Substitutions in a nanobody against a DUF305 protein

The target is a DUF305 domain-containing protein from Alphaproteobacteria.

Target sequence: MQNYRIDNLHPEISMKPALLAAFLLAPLPLLAQEADHSGHMMHGNESPATMAFMEANMKMHGAMEIEYTGDADIDFVRGMIAHHQGAIDMARVVLEHGDDPEVKKLAEEIIAAQESEIRWMTEWLEKNGG

Starting nanobody, numbered sequentially along its chain: EVQLVESGGGLVQPGGSLRLSCAASGFAFKYFVMSWVRQAPGKGLEWVADIYYNPDEIYYVDSVKGRFTISRDNAKKSLYLQMNSLRAEDTAVYYCARTDVYGLALRKFDHRGQGTLVTVSS

Co-folded model of the target and the binder:
């Protein structure tokens, strides 16, 4: 990972125009009536941590809806950037709301490693037309 | 509420130095990528430098390498830019920015401050 060379921050999406036909984040509408069907899908007590995890998941889900190019390398890298950001977002949630020092240490390690991987993946896309 | 407040801009002669500061509040500053971006008169925004959660991950635009140094103090929730050997082309409004790291191949930021003006003029 060498020089980070980007001339400016506009546009937010400098990837090819076909890359993100879908939008920013598209949080799914809440279907509250099905809250207790299987008893397993709904971990939603209303704690701030639970709400933050759900928000991080929704954000990641929307970001992973990329338009596939048919090039597996490009499509993998694009999807993995979104996936890694989701992991970082969840790590931040547990660092704010969690109490276990071992889990918090893991969360810090996740942030450090996945930031580095996102940088590598972003530079790879720039070099390879993705 | 996320807030970023820049300070330390001013008028300086070419070859001079300035140190910019950014006070952050309302978020867990330590765990975010922080950036300096700038906007010269009549131009778009230009990325200048990033500093990551991992302190070994620091990056600069080529035009400032060797002259500018980004740093952070996580205990004070503060971001800094030491600018040495200033040139006229460094004249710009400088913004402190919180970067969302999944900018889909490019950096993007979700918050910035109001900016601080740096003017380099003889």
């Amino acid at each position: 990972m060498q020089n980070y060379r980007i001339d400016n921050l506009h546009p937010e999406i400098s990837m090819k125009p076909a890359l993100l036909a879908a939008f920013l984040l598209a949080p799914l509408p809440l279907l509250a009536q099905e809250a207790d069907h299987s008893g397993h899908m709904m971990h939603g007590n209303e704690s701030p941590a639970t709400m933050a995890f759900m928000e991080a998941n929704m954000k990641m889900h929307g970001a992973m809806e990329i338009e596939y190019t048919g090039d597996a390398d490009i499509d993998f890298v694009r999807g993995m950037i979104a996936h890694h950001q989701g992991a970082i977002d969840m790590a931040r949630v547990v660092l704010e709301h969690g109490d276990d020092p071992e889990v918090k240490k893991l969360a810090e390690e996740i942030i450090a490693a996945q930031e580095s991987e996102i940088r590598w993946m972003t530079e790879w896309l720039e070099k390879n037309g993705g | 509420e996320v807030q970023l407040v820049e300070s330390g801009g001013g008028l300086v002669q070419p070859g001079g130095s300035l140190r910019l500061s950014c006070a952050a509040s309302g978020f867990a500053f330590k765990y975010f990528v922080m950036s300096w971006v700038r906007q010269a008169p009549g131009k778009g925004l230009e990325w200048v430098a990033d500093i990551y959660y991992n302190p070994d991950e620091i990056y600069y635009v080529d035009s400032v390498k060797g002259r500018f140094t980004i740093s952070r103090d996580n205990a004070k929730k503060s971001l800094y830019l030491q600018m040495n050997s200033l040139r006229a082309e460094d004249t710009a409004v400088y913004y402190c920015a919180r970067t969302d790291v999944y900018g889909l191949a490019l950096r993007k930021f979700d918050h910035r401050g109001q900016g601080t003006l740096v003017t380099v003029s003889s």

All structures here are computed, and every effect on binding is a prediction that no experiment has checked.

1. The first variant makes the substitution A28→L in CDR1, where alanine has no consistent contact with the target. The result is a predicted gain over the starting design, and L28 is carried forward. Leucine reaches target L95 and E96, and the binder shifts, with its Y102 leaving target I81. The longer nonpolar side chain probably covers helix surface that alanine cannot reach.

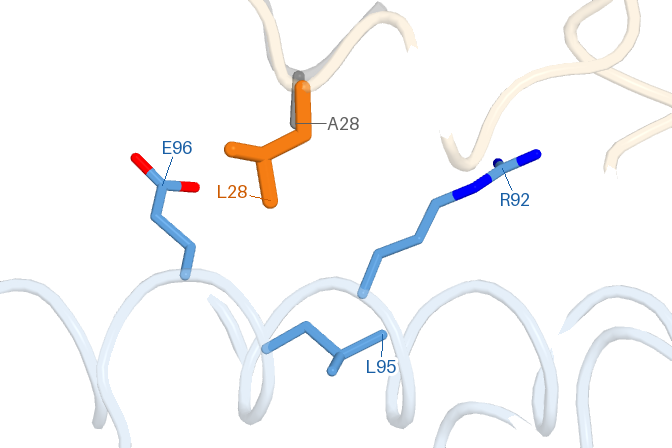
A28→L with target R92, L95 and E96, showing the old side chain in gray, the new one in orange and target residues in blue. In every panel, a dashed line is a polar contact in that particular model; the text follows the consensus of the predictions, so the two can differ.

2. Y52→H replaces a CDR2 tyrosine that rests against target E115. Compared with the best design so far, this is a large predicted loss. Histidine only grazes E115, and the binder moves. New contacts elsewhere, including a salt bridge from binder D100 to target R92, do not compensate. The smaller, more polar ring likely covers this surface less well.

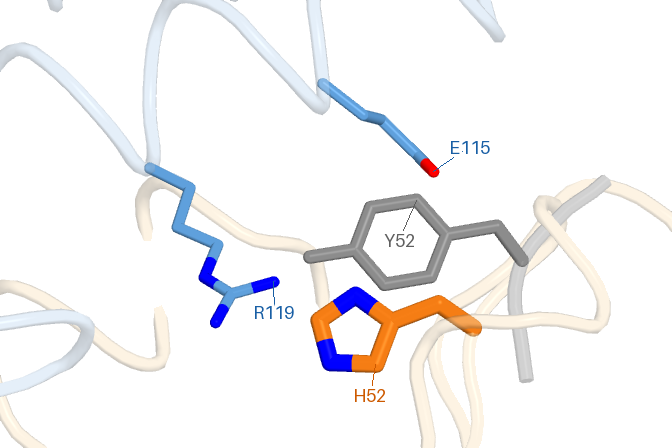
Y52→H beside target E115 and R119.

3. N54→G removes a CDR2 side chain that only brushes target E115. A predicted loss follows. Glycine makes marginal contact with target A112 and E115, and in the shifted complex binder D100 gains a hydrogen bond to target Q85. The contacts do not explain the loss, though glycine may make the loop too flexible.

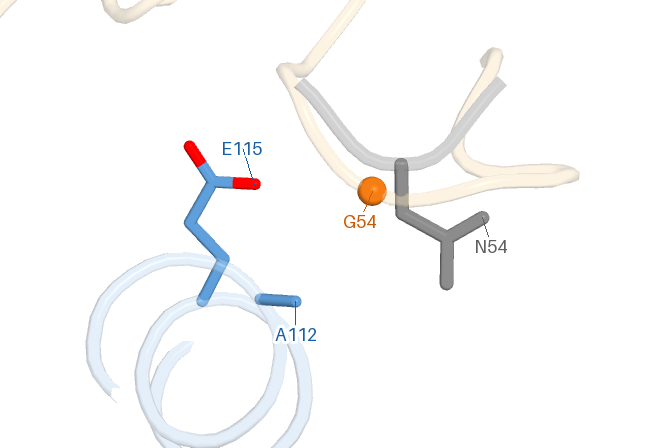
N54→G with target A112 and E115.

4. Y53→W changes a CDR2 tyrosine that lies across target E108, I111 and A112 and forms a backbone hydrogen bond to target E115. The predicted loss is large. The variant cannot be placed reliably on the target, so its contacts are unknown. The indole may be too bulky for the space that tyrosine occupies.

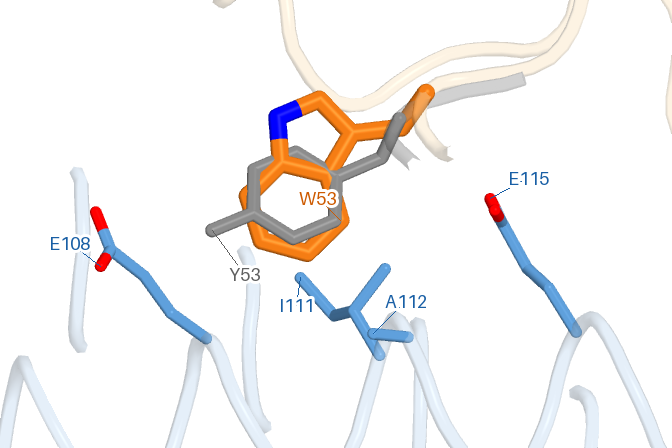
Y53→W with target E108, I111, A112 and E115.

5. In CDR3, Y102→I replaces a tyrosine that sits against target Q85. This brings a predicted loss. Isoleucine touches target I81 as well as Q85, while binder D100 gains contacts with target Q85 and R92, and binder A105 with target T122. These additions do not account for the outcome. Perhaps the site prefers a flat ring with a polar tip to a branched aliphatic group.

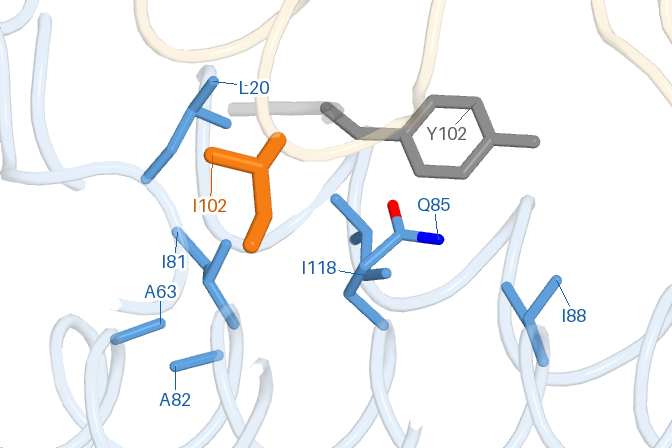
Y102→I among target residues including A63, I81, A82 and Q85.

6. This variant combines Y31→L, D50→E and F109→Y. In CDR1, Y31 contacts target L95, E108 and I111, with hydrogen bonds to E108 and, through its backbone, to target R92. Binder D50 skims target R119, and binder F109 meets target Y4 and I6. Together the substitutions give a large predicted loss, and no dependable model of the complex emerges. Removing the ring and hydroxyl of Y31 is a plausible cause, but the three effects cannot be separated.

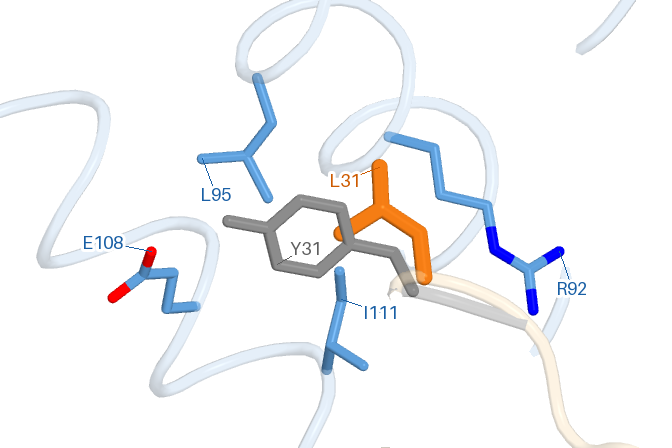
Y31→L with target R92, L95, E108 and I111.

7. Y53→L puts an aliphatic residue in place of the tyrosine that covers target E108, I111 and A112. The variant shows a large predicted loss, and its position on the target is uncertain. Since both leucine and tryptophan fare poorly, hydrophobicity alone seems insufficient here. The shape of tyrosine, and possibly its hydroxyl, may matter.

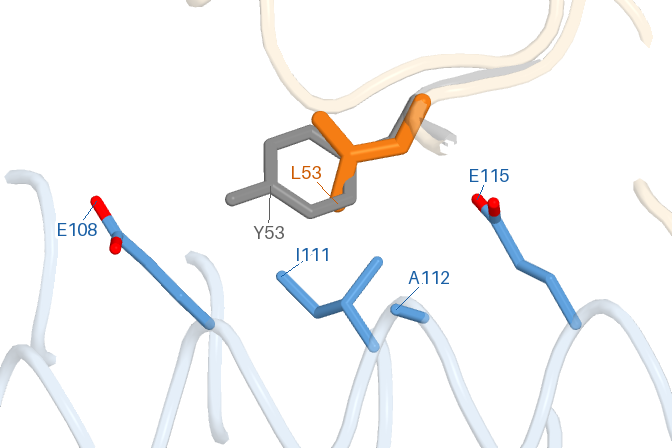
Y53→L with target E108, I111, A112 and E115.

8. F32→Y, I58→T and L106→Q are made together. In CDR1, F32 leans on target R92, while I58 in CDR2 and L106 in CDR3 have no persistent target contact. The combination yields a predicted gain, and all three join L28 in the best design so far. Y32 stays against R92, and T58 and Q106 still lack steady partners. As the binder shifts, its V101 meets target D89 and R92, and its Y102 hydrogen-bonds to the backbone of target A56. Binder D100 moves away from the like charge of target D89, and binder L28 leaves target L95. Reduced repulsion and the new CDR3 contacts may explain the gain, but no single substitution can be credited.

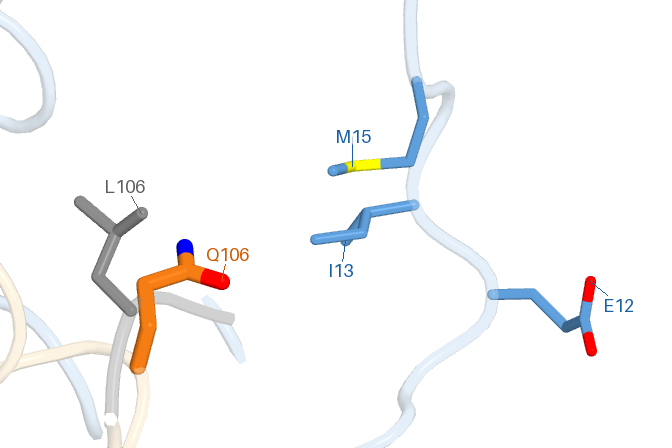
L106→Q with target E12, I13 and M15.

9. D110→L replaces a CDR3 aspartate in faint contact with target M1. The outcome is a large predicted loss. Leucine finds no steady partner, and the binder settles differently. Its L28 regains target L95, but its V101 leaves target D89 and R92, and its Y102 loses the bond to target A56. The aspartate may act indirectly, by supporting the shape of CDR3.

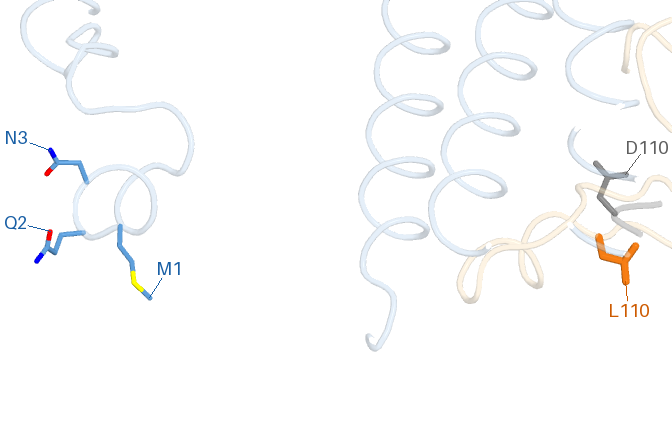
D110→L with target M1, Q2 and N3.

10. Y53→A, E57→Q and F109→Y make up this variant. Binder Y53 covers target E108, I111 and A112, binder E57 grazes target S116, and binder F109 touches target Y4. A large predicted loss results. A53 keeps only the backbone hydrogen bond to target E115, Q57 still grazes S116, and Y109 meets target I6 instead. The binder shifts, with the same contact changes at its L28, V101 and Y102 as in variant 9. Loss of the Y53 ring is a likely contributor, given the single substitutions there, though it is not isolated here.

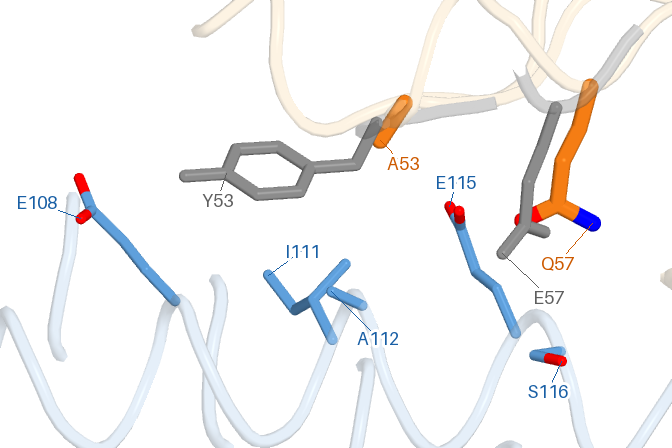
Y53→A and E57→Q with target E108, I111, A112, E115 and S116.

11. Y59→W enlarges a CDR2 ring that lies against target R119. This comes out as a predicted loss. Tryptophan still contacts R119, but the binder moves. Its L28 recovers target L95, while CDR3 gives up the contacts with target D89, R92 and A56 gained in variant 8. Accommodating the larger ring may disturb the fit elsewhere.

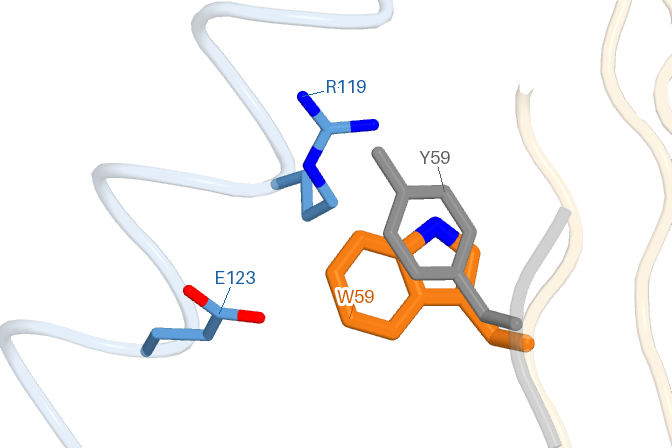
Y59→W beside target R119 and E123.

12. Y32→V exchanges the CDR1 ring resting on target R92 for a small branched side chain. The change produces a large predicted loss. Valine hardly reaches R92, and the binder shifts. Phenylalanine and tyrosine both maintain this contact, which suggests that the long arginine side chain is best met by an aromatic face.

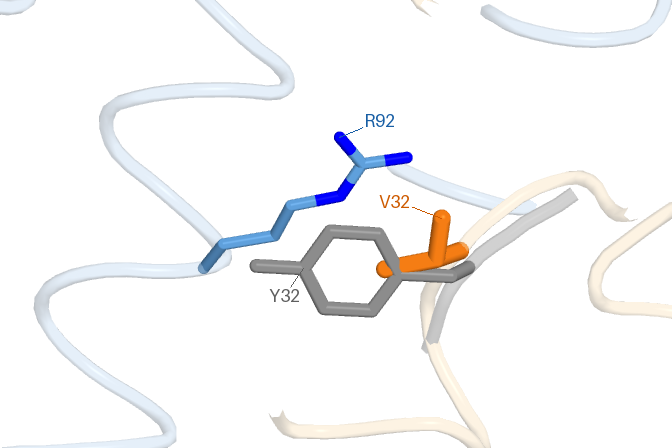
Y32→V beside target R92.

13. Y52→W replaces the tyrosine that now touches both target E115 and R119. There is a large predicted loss, and the modeled placement is too uncertain for contacts to be read. With histidine also faring poorly, the site appears to suit the size and polarity of tyrosine more than aromatic rings in general.

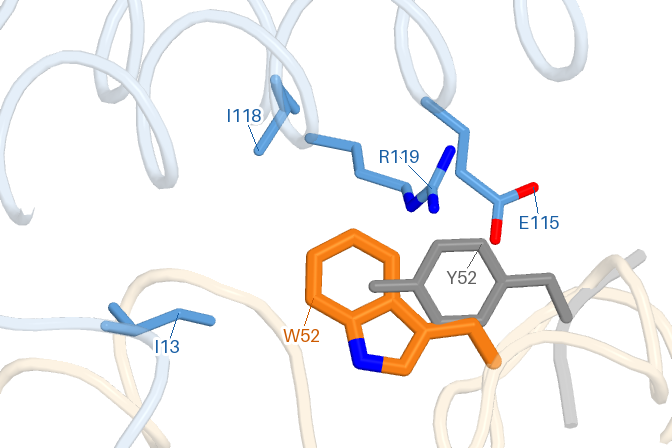
Y52→W with target I13, E115, I118 and R119.

14. D100→H changes the CDR3 aspartate that forms a salt bridge with target K59. Against the best design so far, it is a predicted loss. Histidine touches K59 and hydrogen-bonds to it, while binder Y102 loses its bond to the backbone of target A56. A mostly neutral ring probably attracts the lysine less than a carboxylate does.

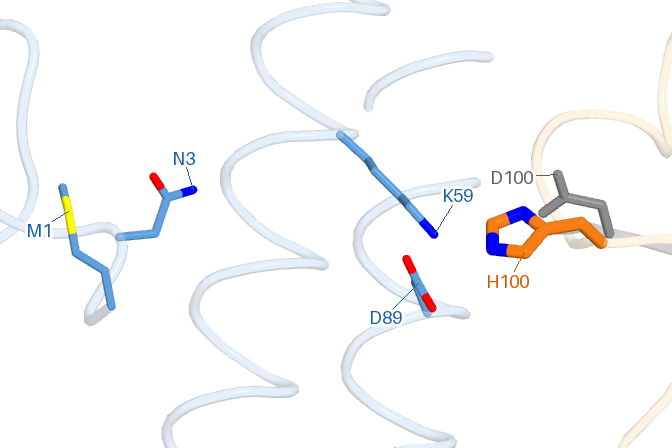
D100→H with target M1, N3, K59 and D89.

15. V101→F replaces a CDR3 valine that contacts target I88, D89 and R92 and makes a backbone hydrogen bond to target Q85. The substitution brings a predicted gain and is kept. Phenylalanine retains that bond and rests on target I118 as the binder repositions. Binder D100 meets Q85, binder L104 reaches target R78, and binder Y53 leaves target E108. Binder Y102 trades hydrogen bonds to the backbone of target A56 and M60 for one to target D89. The nonpolar pairing of ring and isoleucine, together with the reseated CDR3, likely explains the gain.

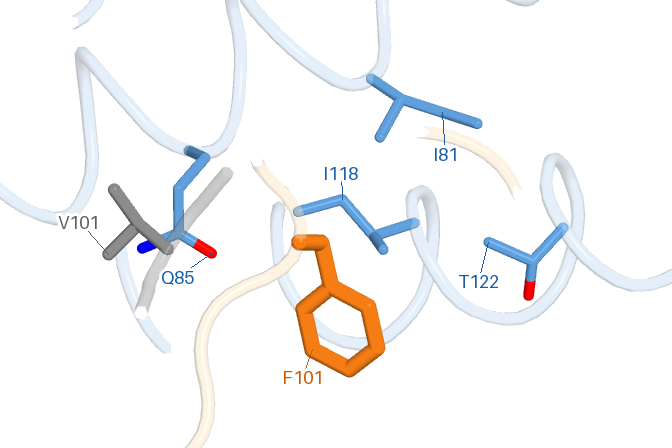
V101→F, with the old binder laid onto the new pose, beside target I81, Q85, I118 and T122.

Variant 15 is the best design overall. It carries A28→L, F32→Y, I58→T, V101→F and L106→Q, and shows a large predicted gain over the start, with a confidently modeled interface.

Final sequence: EVQLVESGGGLVQPGGSLRLSCAASGFLFKYYVMSWVRQAPGKGLEWVADIYYNPDETYYVDSVKGRFTISRDNAKKSLYLQMNSLRAEDTAVYYCARTDFYGLAQRKFDHRGQGTLVTVSS

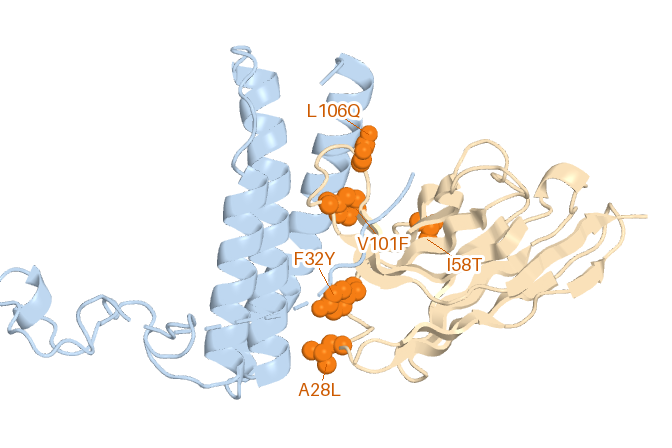
The whole final complex, with the target pale blue, the binder pale orange and side chains that differ from the start as orange spheres.

Against this target, the predictions favor aromatic side chains laid along its helices. In CDR1, they favor leucine at 28 beside target L95 and E96, and a ring at 32 against target R92. Binder Y31 spans target L95, E108 and I111, although it is never varied alone. In CDR2, tyrosine is preferred to every replacement tried at 52, 53 and 59, covering target I111, A112, E115 and R119.

In CDR3, the predictions favor phenylalanine at 101 against target I118 and tyrosine at 102 against target Q85 and D89, with binder L104 contacting target R78, I81 and A82. Aspartate is preferred to histidine at 100, though that comparison precedes the final shift, after which its contact is with target Q85.

The predictions argue against tryptophan at binder positions 52, 53 and 59, and against the smaller side chains tried at 32, 52, 53 and 102. They also disfavor glycine at 54 and leucine at 110, so a binder residue with little target contact is not necessarily free to change.